Side-chain edits in a minibinder against segregation and condensation protein B

The target is segregation and condensation protein B from Pediococcus pentosaceus.

Target sequence: MNNEQKVEALLFVAGAEGISVEELSNFTGYAKPAILTMLDNLEKNYEVNSKTALKLIQTGGTYKLVTKPELASILEKYFDRNSRSGLSPAALEILSIVAYRQPITRIEIDQIRGVQSGTTLQNLVLRNLVKVVGRLEEPGRPKTYGTTDEFLDYFGLEDIKDLPKLEKVGEDSELDDSDLFLQEFESKMNLNNKEK

Starting binder sequence: MLKFFYLLFYYFALLVASKDDPNAKYKATFRKGGKKYRAIVYKDKDGWKIKVYDENGKLVFEQ

This is the structural model for those sequences.
């Protein structure tokens, strides 16, 4: 077993949290310059090796083994297969409301949906996609709901703030690349729709 | 997973659109998997639609 294999084993065991050069040096006894050289070699070897599924990345002072981006489709199948069933349209409606309007009460969810949400909301709590995050200071102290870390994992988000921000077209005072893109899209859409 | 992500955005846009202005168009930009995407939600004669494009302008999802 060579010195790079010891470093690779520690990267594997460290998992998603990753491991720092300092930690690698402490565990292996190798000096930091040697650790950096071994990491550089490992990174290059993963990059050029078409037979491996793994890639070495550096994030925030730690090193991590991750899967190559080309494998996203098969990994999506695996995670979908491990879910016993997809989410119903009602569940997706409630999740979208909670994700964008949290903290929110069940009554507020019902008002937005126009129908009762209690059973479906309770099922989302049981699936750990939604959680109670507080209570209002009103009579009855109604629960408020929010999203969980499992919700973030399920949708592939790092942070709830990464949700797409819904913007109304044509009422913003600022033009950007999206506005120019939408103007071109609307031109194409009008031509296609008229011929149907 | 990626498909469910777009449906989440689609359902929220539909709920907002049904309450405010059913003739408005809605847009978003977002990141997923380190890639940038653009979405548009709009209504035509067949109902509410969503289209999602990658950073190269390629259509990657519609409903």
């Amino acid at each position: 077993m060579n010195n790079e294999q010891k470093v690779e084993a520690l990267l594997f065991v460290a998992g998603a949290e990753g491991i720092s050069v300092e930690e690698l040096s402490n565990f292996t006894g190798y000096a930091k310059p040697a650790i950096l050289t071994m990491l550089d070699n490992l990174e290059k070897n993963y990059e050029v090796n078409s037979k491996t599924a793994l890639k070495l990345i550096q994030t925030g002072g730690t090193y991590k083994l991750v899967t190559k981006p080309e494998l996203a489709s098969i990994l999506e199948k695996y995670f979908d297969r491990n879910s016993r069933s997809g989410l119903s349209p009602a569940a997706l409606e409630i999740l979208s409301i909670v994700a964008y309007r949290q903290p929110i009460t069940r009554i507020e969810i019902d008002q937005i949906r126009g129908v009762q949400s209690g059973t479906t909301l309770q099922n989302l709590v049981l699936r750990n996609l939604v959680k109670v995050v507080g209570r209002l200071e009103e009579p009855g102290r109604p629960k408020t709901y929010g999203t969980t870390d499992e919700f973030l994992d399920y949708f592939g988000l790092e942070d709830i703030k990464d949700l797409p921000k819904l913007e109304k077209v044509g009422e913003d005072s600022e033009l950007d690349d999206s506005d120019l893109f939408l103007q071109e899209f609307e031109s194409k859409m009008n031509l296609n729709n008229k011929e149907k | 997973m990626l498909k469910f992500f777009y449906l989440l955005f689609y359902y929220f846009a539909l709920l907002v659109a049904s309450k405010d202005d059913p003739n408005a168009k809605y847009k978003a930009t977002f990141r997923k998997g380190g890639k940038k995407y653009r979405a548009i939600v709009y209504k035509d004669k067949d109902g509410w639609k969503i289209k999602v494009y990658d950073e190269n302008g390629k259509l990657v999802f519609e409903q």

All structures and binding effects described here are computed predictions, not measurements.

The first mutant changes binder Lys32 to Asn and Ile40 to Val. In the starting design, the initial baseline, the lysine hydrogen-bonds to the backbone of target Phe155 and the isoleucine touches target Leu182. With these edits, predicted binding stays flat. Asparagine keeps the bond and valine touches target Phe181 and Leu182, so both seem adequate substitutes.

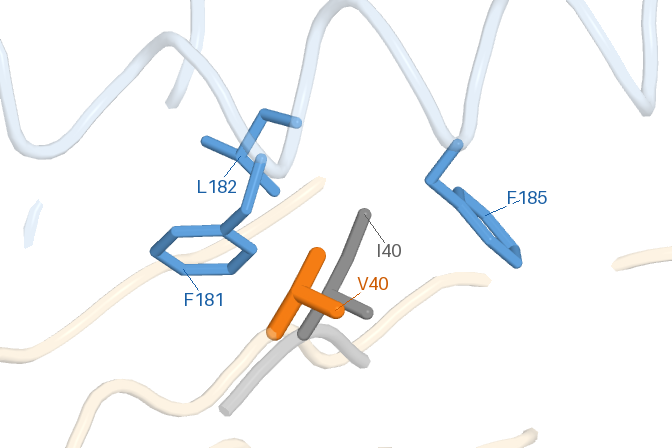
Ile40 to Val near target Phe181, Leu182 and Phe185, with the old side chain gray, the new one orange and target residues blue. Dashes in these pictures mark polar contacts in a single prediction; only those that persist from model to model count as bonds in the text.

The next edits are Phe12 to Gly and Tyr53 to Trp. Phe12, on the binder's helix, lies against target Ser96, Tyr100, Arg101 and Leu166; Tyr53, on its third strand, meets target Phe181 and Phe185. The mutant is expected to equal the baseline. Tryptophan keeps both partners, while glycine only grazes the target. New contacts from binder Leu8 and Leu15 may compensate.

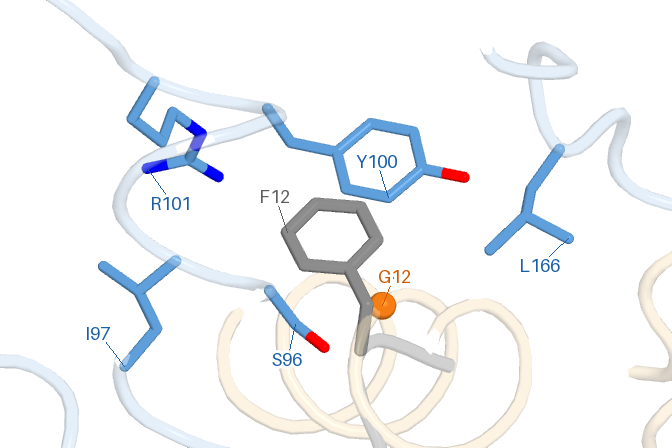
Phe12 to Gly near target Ser96, Tyr100 and Arg101.

Phe12 to Tyr revisits that helix site, alongside Lys32 to Leu, which replaces the donor to target Phe155. The target is predicted to find this an unchanged partner. Tyrosine gains a hydrogen bond to target Arg101 while leucine forfeits the one to Phe155, perhaps an even trade.

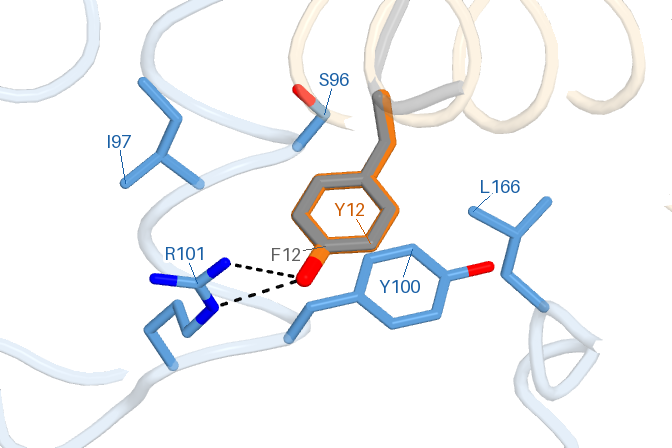
Phe12 to Tyr near target Tyr100 and Arg101.

Tyr26 to Leu alters a first-strand residue resting on target Leu166 and Lys168, and Trp48 to Tyr alters one with no steady contact. Predicted binding holds level. Leucine reaches the same two residues, suggesting that a ring is dispensable in this setting, and Tyr48 finds no lasting partner.

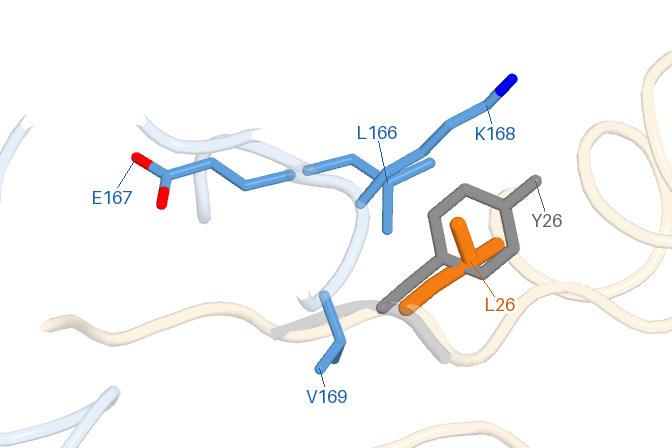
Tyr26 to Leu beside target Leu166 and Lys168.

Leu8 to His and Tyr11 to Val both fall on the helix. The leucine sits among target Leu95, Ser96, Phe151 and Phe155, and the tyrosine covers target Pro89, Leu92 and Glu93. This mutant is expected to fall short of the baseline. It cannot be placed reliably, so its contacts are unknown. Polar histidine may suit the oily pocket poorly, or valine may be too short.

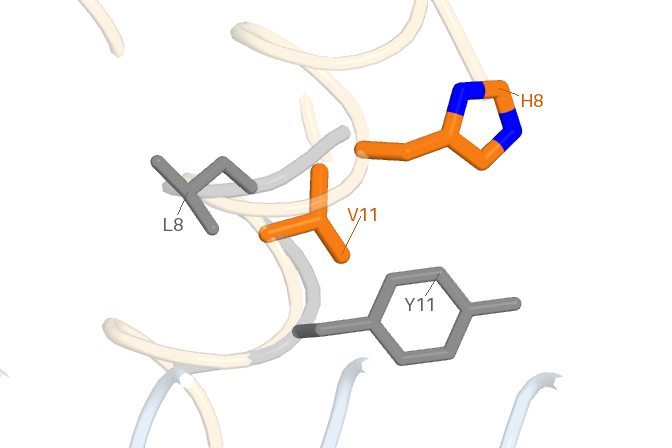
Leu8 to His and Tyr11 to Val, with the old binder laid onto the new pose and no target residue near enough to draw.

Phe5 to Leu changes a helix residue touching target Phe155, Leu157 and Pro164, while Arg38 to Val changes a second-strand residue touching target Phe181. The modelled partnership is about as tight as before. Leucine retains Leu157 and Pro164 and valine meets target Ser178, apparently preserving enough packing.

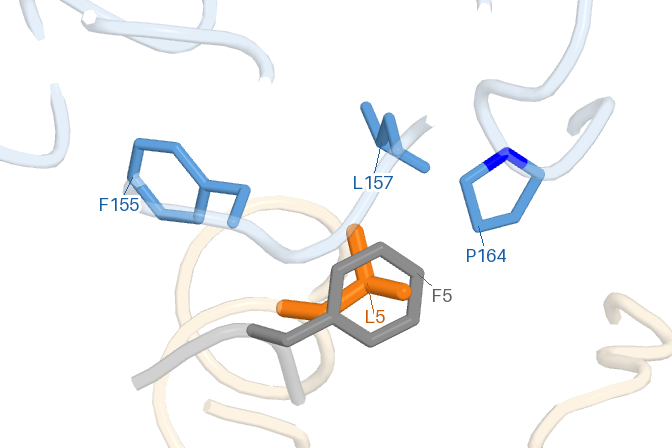
Phe5 to Leu near target Phe155, Leu157 and Pro164.

Phe9 to Tyr adds a hydroxyl to a helix ring lying on target Pro164 and Leu166, and Tyr26 to Phe removes one beside target Leu166 and Lys168. Computed binding stays about the same. The binder shifts, leaving Tyr9 without a steady contact while Phe26 adds target Glu167. Fresh packing near the binder's N terminus may offset the losses.

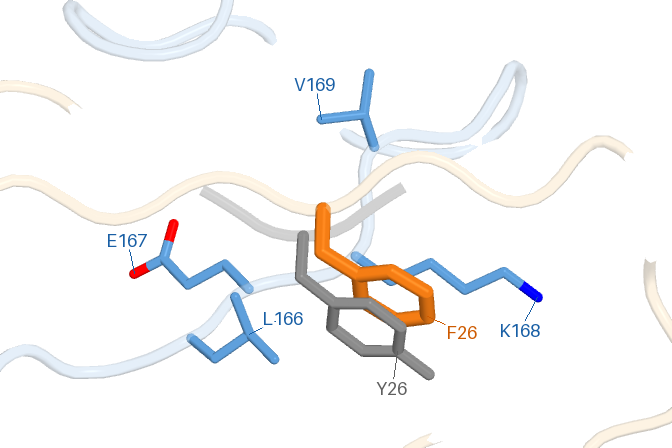
Tyr26 to Phe beside target Leu166, Glu167 and Lys168.

Ala13 to Met enlarges a helix residue touching target Leu166. It comes with Lys27 to Tyr, where the first-strand lysine pairs backbones with target Glu167 and forms salt bridges with target Asp176 and Asp179. The mutant is expected to match the baseline. In a shifted pose, methionine brushes target Glu93. Tyrosine keeps the pairing and hydrogen-bonds to target Glu167, Ser173 and Ser178, plausibly replacing the salt bridges.

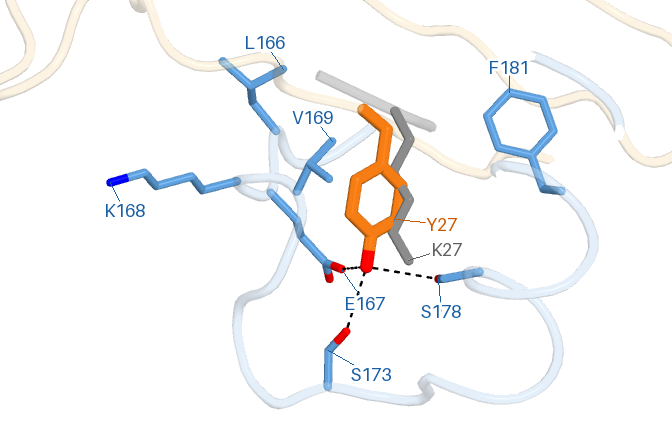
Lys27 to Tyr near target Glu167, Ser173 and Ser178.

Phe5 to Arg and Phe12 to Tyr replace the rings facing target Leu157 and Tyr100, respectively. The target is predicted to hold this mutant about equally well. The binder moves, with arginine bonding to the backbone of target Gly156 and tyrosine to target Arg101. These polar contacts may balance the lost hydrophobic packing.

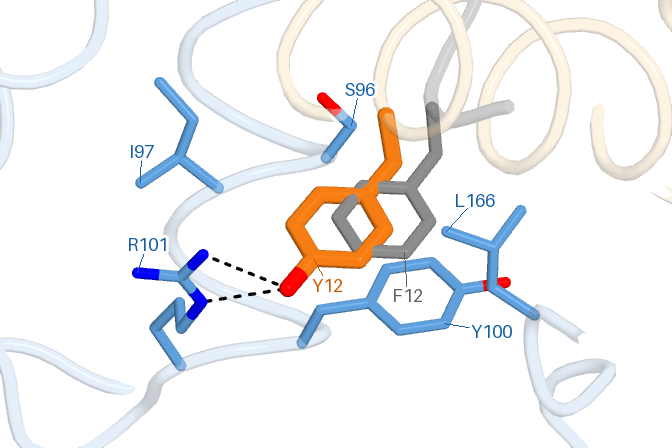
Phe12 to Tyr near target Tyr100, Arg101 and Leu166.

Lys27 to Ala removes the charge facing target Asp176 and Asp179, and Tyr42 to Ile replaces a second-strand ring on target Phe185. Predicted binding goes down. No dependable pose emerges to explain why, though trimming both side chains may leave the binder's sheet too little grip.

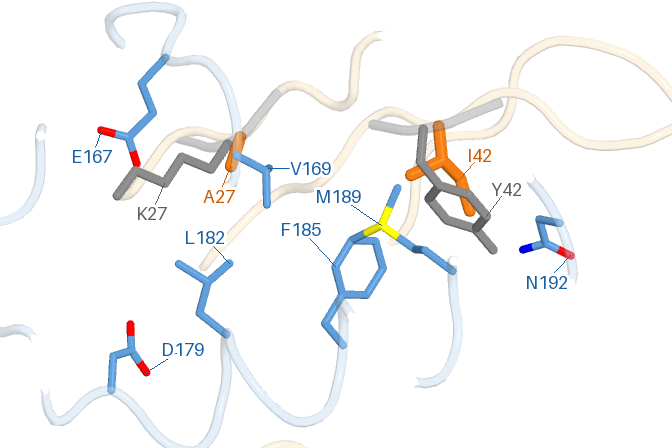
Lys27 to Ala and Tyr42 to Ile, with target Glu167, Asp179 and Phe185.

Phe5 to Leu, beside target Phe155, now accompanies Tyr11 to Ile, over target Pro89, Leu92 and Glu93. The mutant is expected to bind less well than the baseline, and its placement is uncertain. Since Leu5 is tolerated in an earlier mutant and both mutants lacking Tyr11 do worse, suspicion falls on losing that ring.

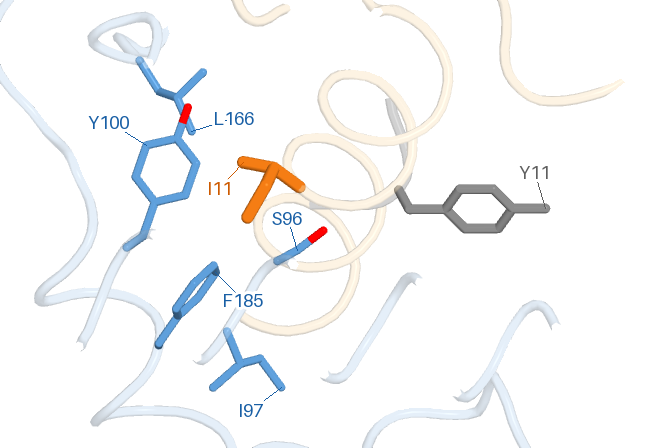
Tyr11 to Ile, with the old binder laid onto the new pose and target Ser96, Ile97 and Tyr100 drawn.

Thr29 to Gln lengthens a first-strand residue that skims target Ser178, while Ile40 to Val shortens the one on target Leu182. The target is predicted to find an equivalent partner. Glutamine hydrogen-bonds to target Asp177 and valine keeps Leu182, but binder Lys27 loses a salt bridge, possibly cancelling any gain.

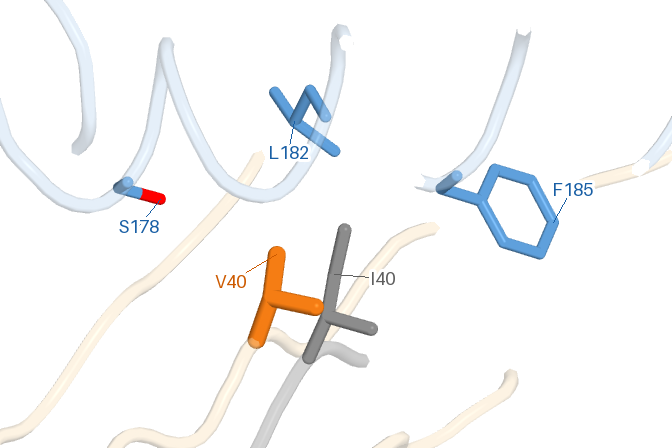
Ile40 to Val near target Leu182 and Phe185.

Phe5 to Leu and Phe12 to Tyr are then combined, the first facing target Phe155, Leu157 and Pro164, the second target Ser96, Tyr100, Arg101 and Leu166. Predicted binding goes up, and this mutant becomes the baseline. All those contacts persist, and the new hydroxyl bonds to Arg101. Neither edit brings a gain in its other pairings, so the benefit may lie in adding the bond with the packing intact.

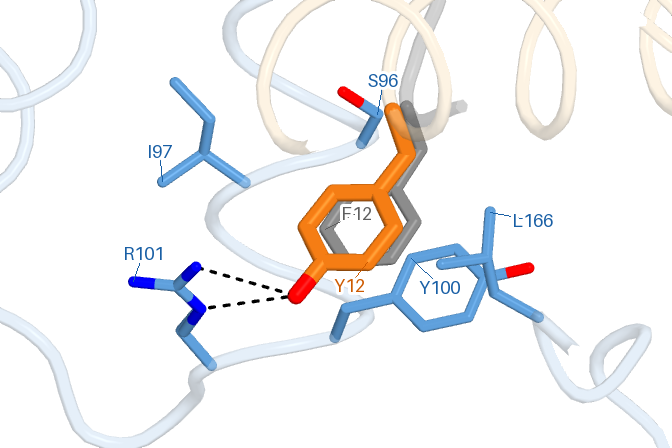
Phe12 to Tyr among target Ser96, Tyr100, Arg101 and Leu166.

Lys19 to Val alters a helix residue against target Ile112, and Ala24 to Gln a loop residue against target Lys168. The prediction is that this mutant probably falls short of the baseline. Glutamine adds a bond to the backbone of target Val169, but the pose shifts and valine has no steady partner, perhaps for lack of reach.

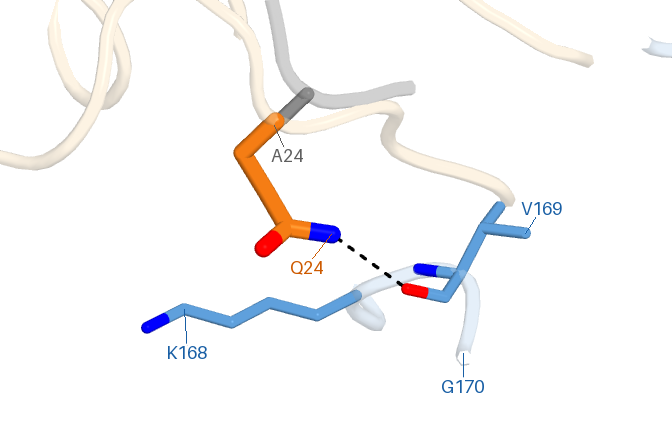
Ala24 to Gln beside target Lys168 and Val169.

Met1 to Ser and Phe4 to Pro change the binder's N terminus, where methionine grazes target Tyr154 and phenylalanine rests on target Tyr154 and Phe155. The target is predicted to find this a tighter partner, and both edits are carried forward. Serine makes no lasting contact, while proline keeps both aromatic neighbours. The contacts do not explain the gain, although proline often suits a helix's first turn.

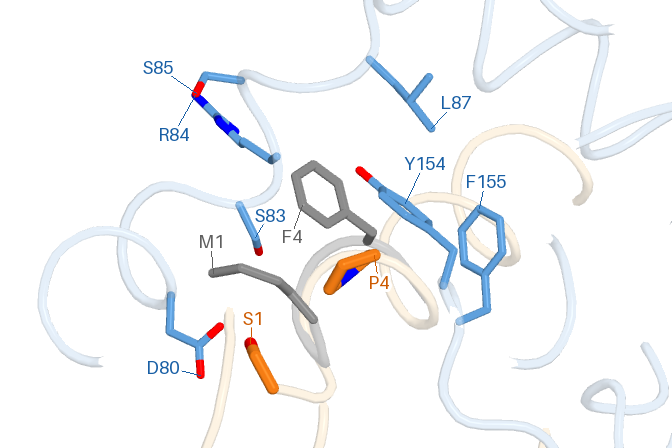
Met1 to Ser and Phe4 to Pro, with target Tyr154 and Phe155.

Leu5 to Val shortens the residue on target Phe155, Leu157 and Pro164. Lys19 to Asn replaces a lysine that in this baseline both touches target Ile112 and bonds to its backbone. Predicted binding stays flat. Valine keeps Leu157 and Pro164 and asparagine keeps the bond, which apparently suffices even though binder Tyr12 loses its bond to target Arg101.

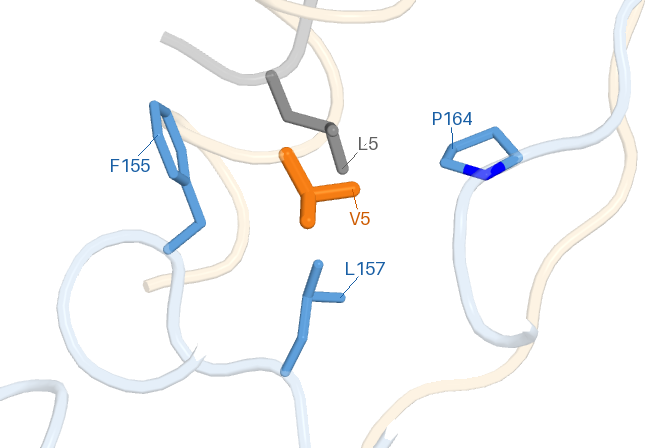
Leu5 to Val near target Phe155, Leu157 and Pro164.

Phe9 to Tyr, over target Pro164 and Leu166, returns with Lys32 to His, where the lysine now only skims target Gly156. The mutant is expected to surpass the baseline and replaces it. Tyrosine holds both partners this time, while histidine lies against Gly156 and bonds to the backbone of target Phe155. That restored bond may help, though the edits are not tested separately.

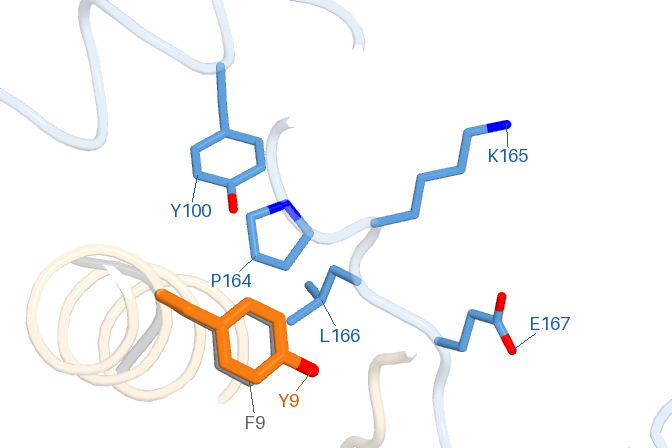
Phe9 to Tyr near target Pro164 and Leu166.

Lys19 to Leu replaces the donor to target Ile112, and Tyr26 to Leu the ring on target Leu166 and Lys168. The target is predicted to find this a far looser partner. Leu26 keeps both contacts, but Leu19 cannot form the side-chain hydrogen bond and scarcely reaches Ile112, and binder Asp21 and Ala24 let go of target Lys168. The earlier tolerance of Leu26 points toward position 19, though the edits may act together.

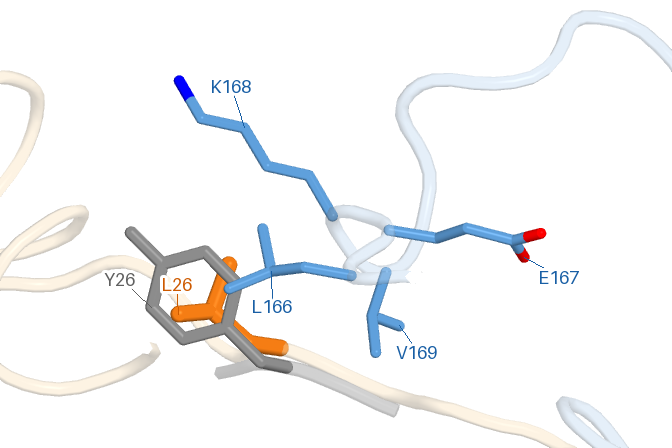
Tyr26 to Leu beside target Leu166 and Lys168.

Lys27 to Tyr and Phe30 to Lys both lie on the first strand. The old lysine touches target Glu167 and Val169 and bonds to target Ser178, and the phenylalanine touches target Pro164. Predicted binding rises slightly, and both edits are kept. Tyr27 preserves the backbone pairing and spreads across target Glu167, Lys168, Val169, Ser178 and Leu182, while Lys30 meets target Asp162. Broader packing and complementary charge may just outweigh the loss of binder His32's contacts.

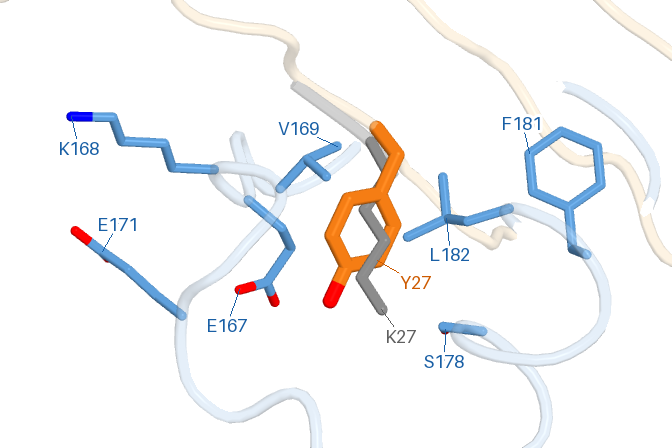
Lys27 to Tyr near target Glu167, Val169, Ser178 and Leu182.

This mutant is the best design overall, carrying Ser1, Pro4, Leu5, Tyr9, Tyr12, Tyr27, Lys30 and His32. It is predicted to bind far better than the start, with a confidently modelled interface.

Final binder sequence: SLKPLYLLYYYYALLVASKDDPNAKYYATKRHGGKKYRAIVYKDKDGWKIKVYDENGKLVFEQ

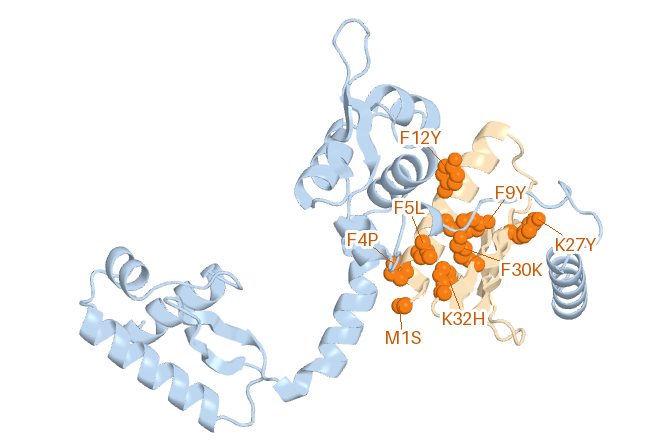
The whole final complex, with the target pale blue, the binder pale orange and side chains that differ from the start as orange spheres.

The predictions favor a binder whose helix presents a largely hydrophobic face: Leu5 against target Leu157 and Pro164, Leu8 among target Leu95, Phe151 and Phe155, and Tyr11 over target Pro89 and Leu92. Tyrosines at binder positions 9 and 12 cover target Leu166, the latter also bonding to target Arg101, and proline fits at position 4. Binder position 19 appears to need a hydrogen-bond donor, lysine or asparagine, near target Ile112.

Along the sheet, the favored design pairs the backbones of binder residues 25 and 27 with target Val169 and Glu167, lays Tyr26 and Tyr27 along that target loop, and sets Tyr42 and Tyr53 on target Phe185. The predictions argue against aliphatic residues at binder position 19, beta-branched residues at 11, histidine at 8, and trimming 27 and 42 together. Each warning rests on paired edits, and the same edit can fare differently with another partner or baseline.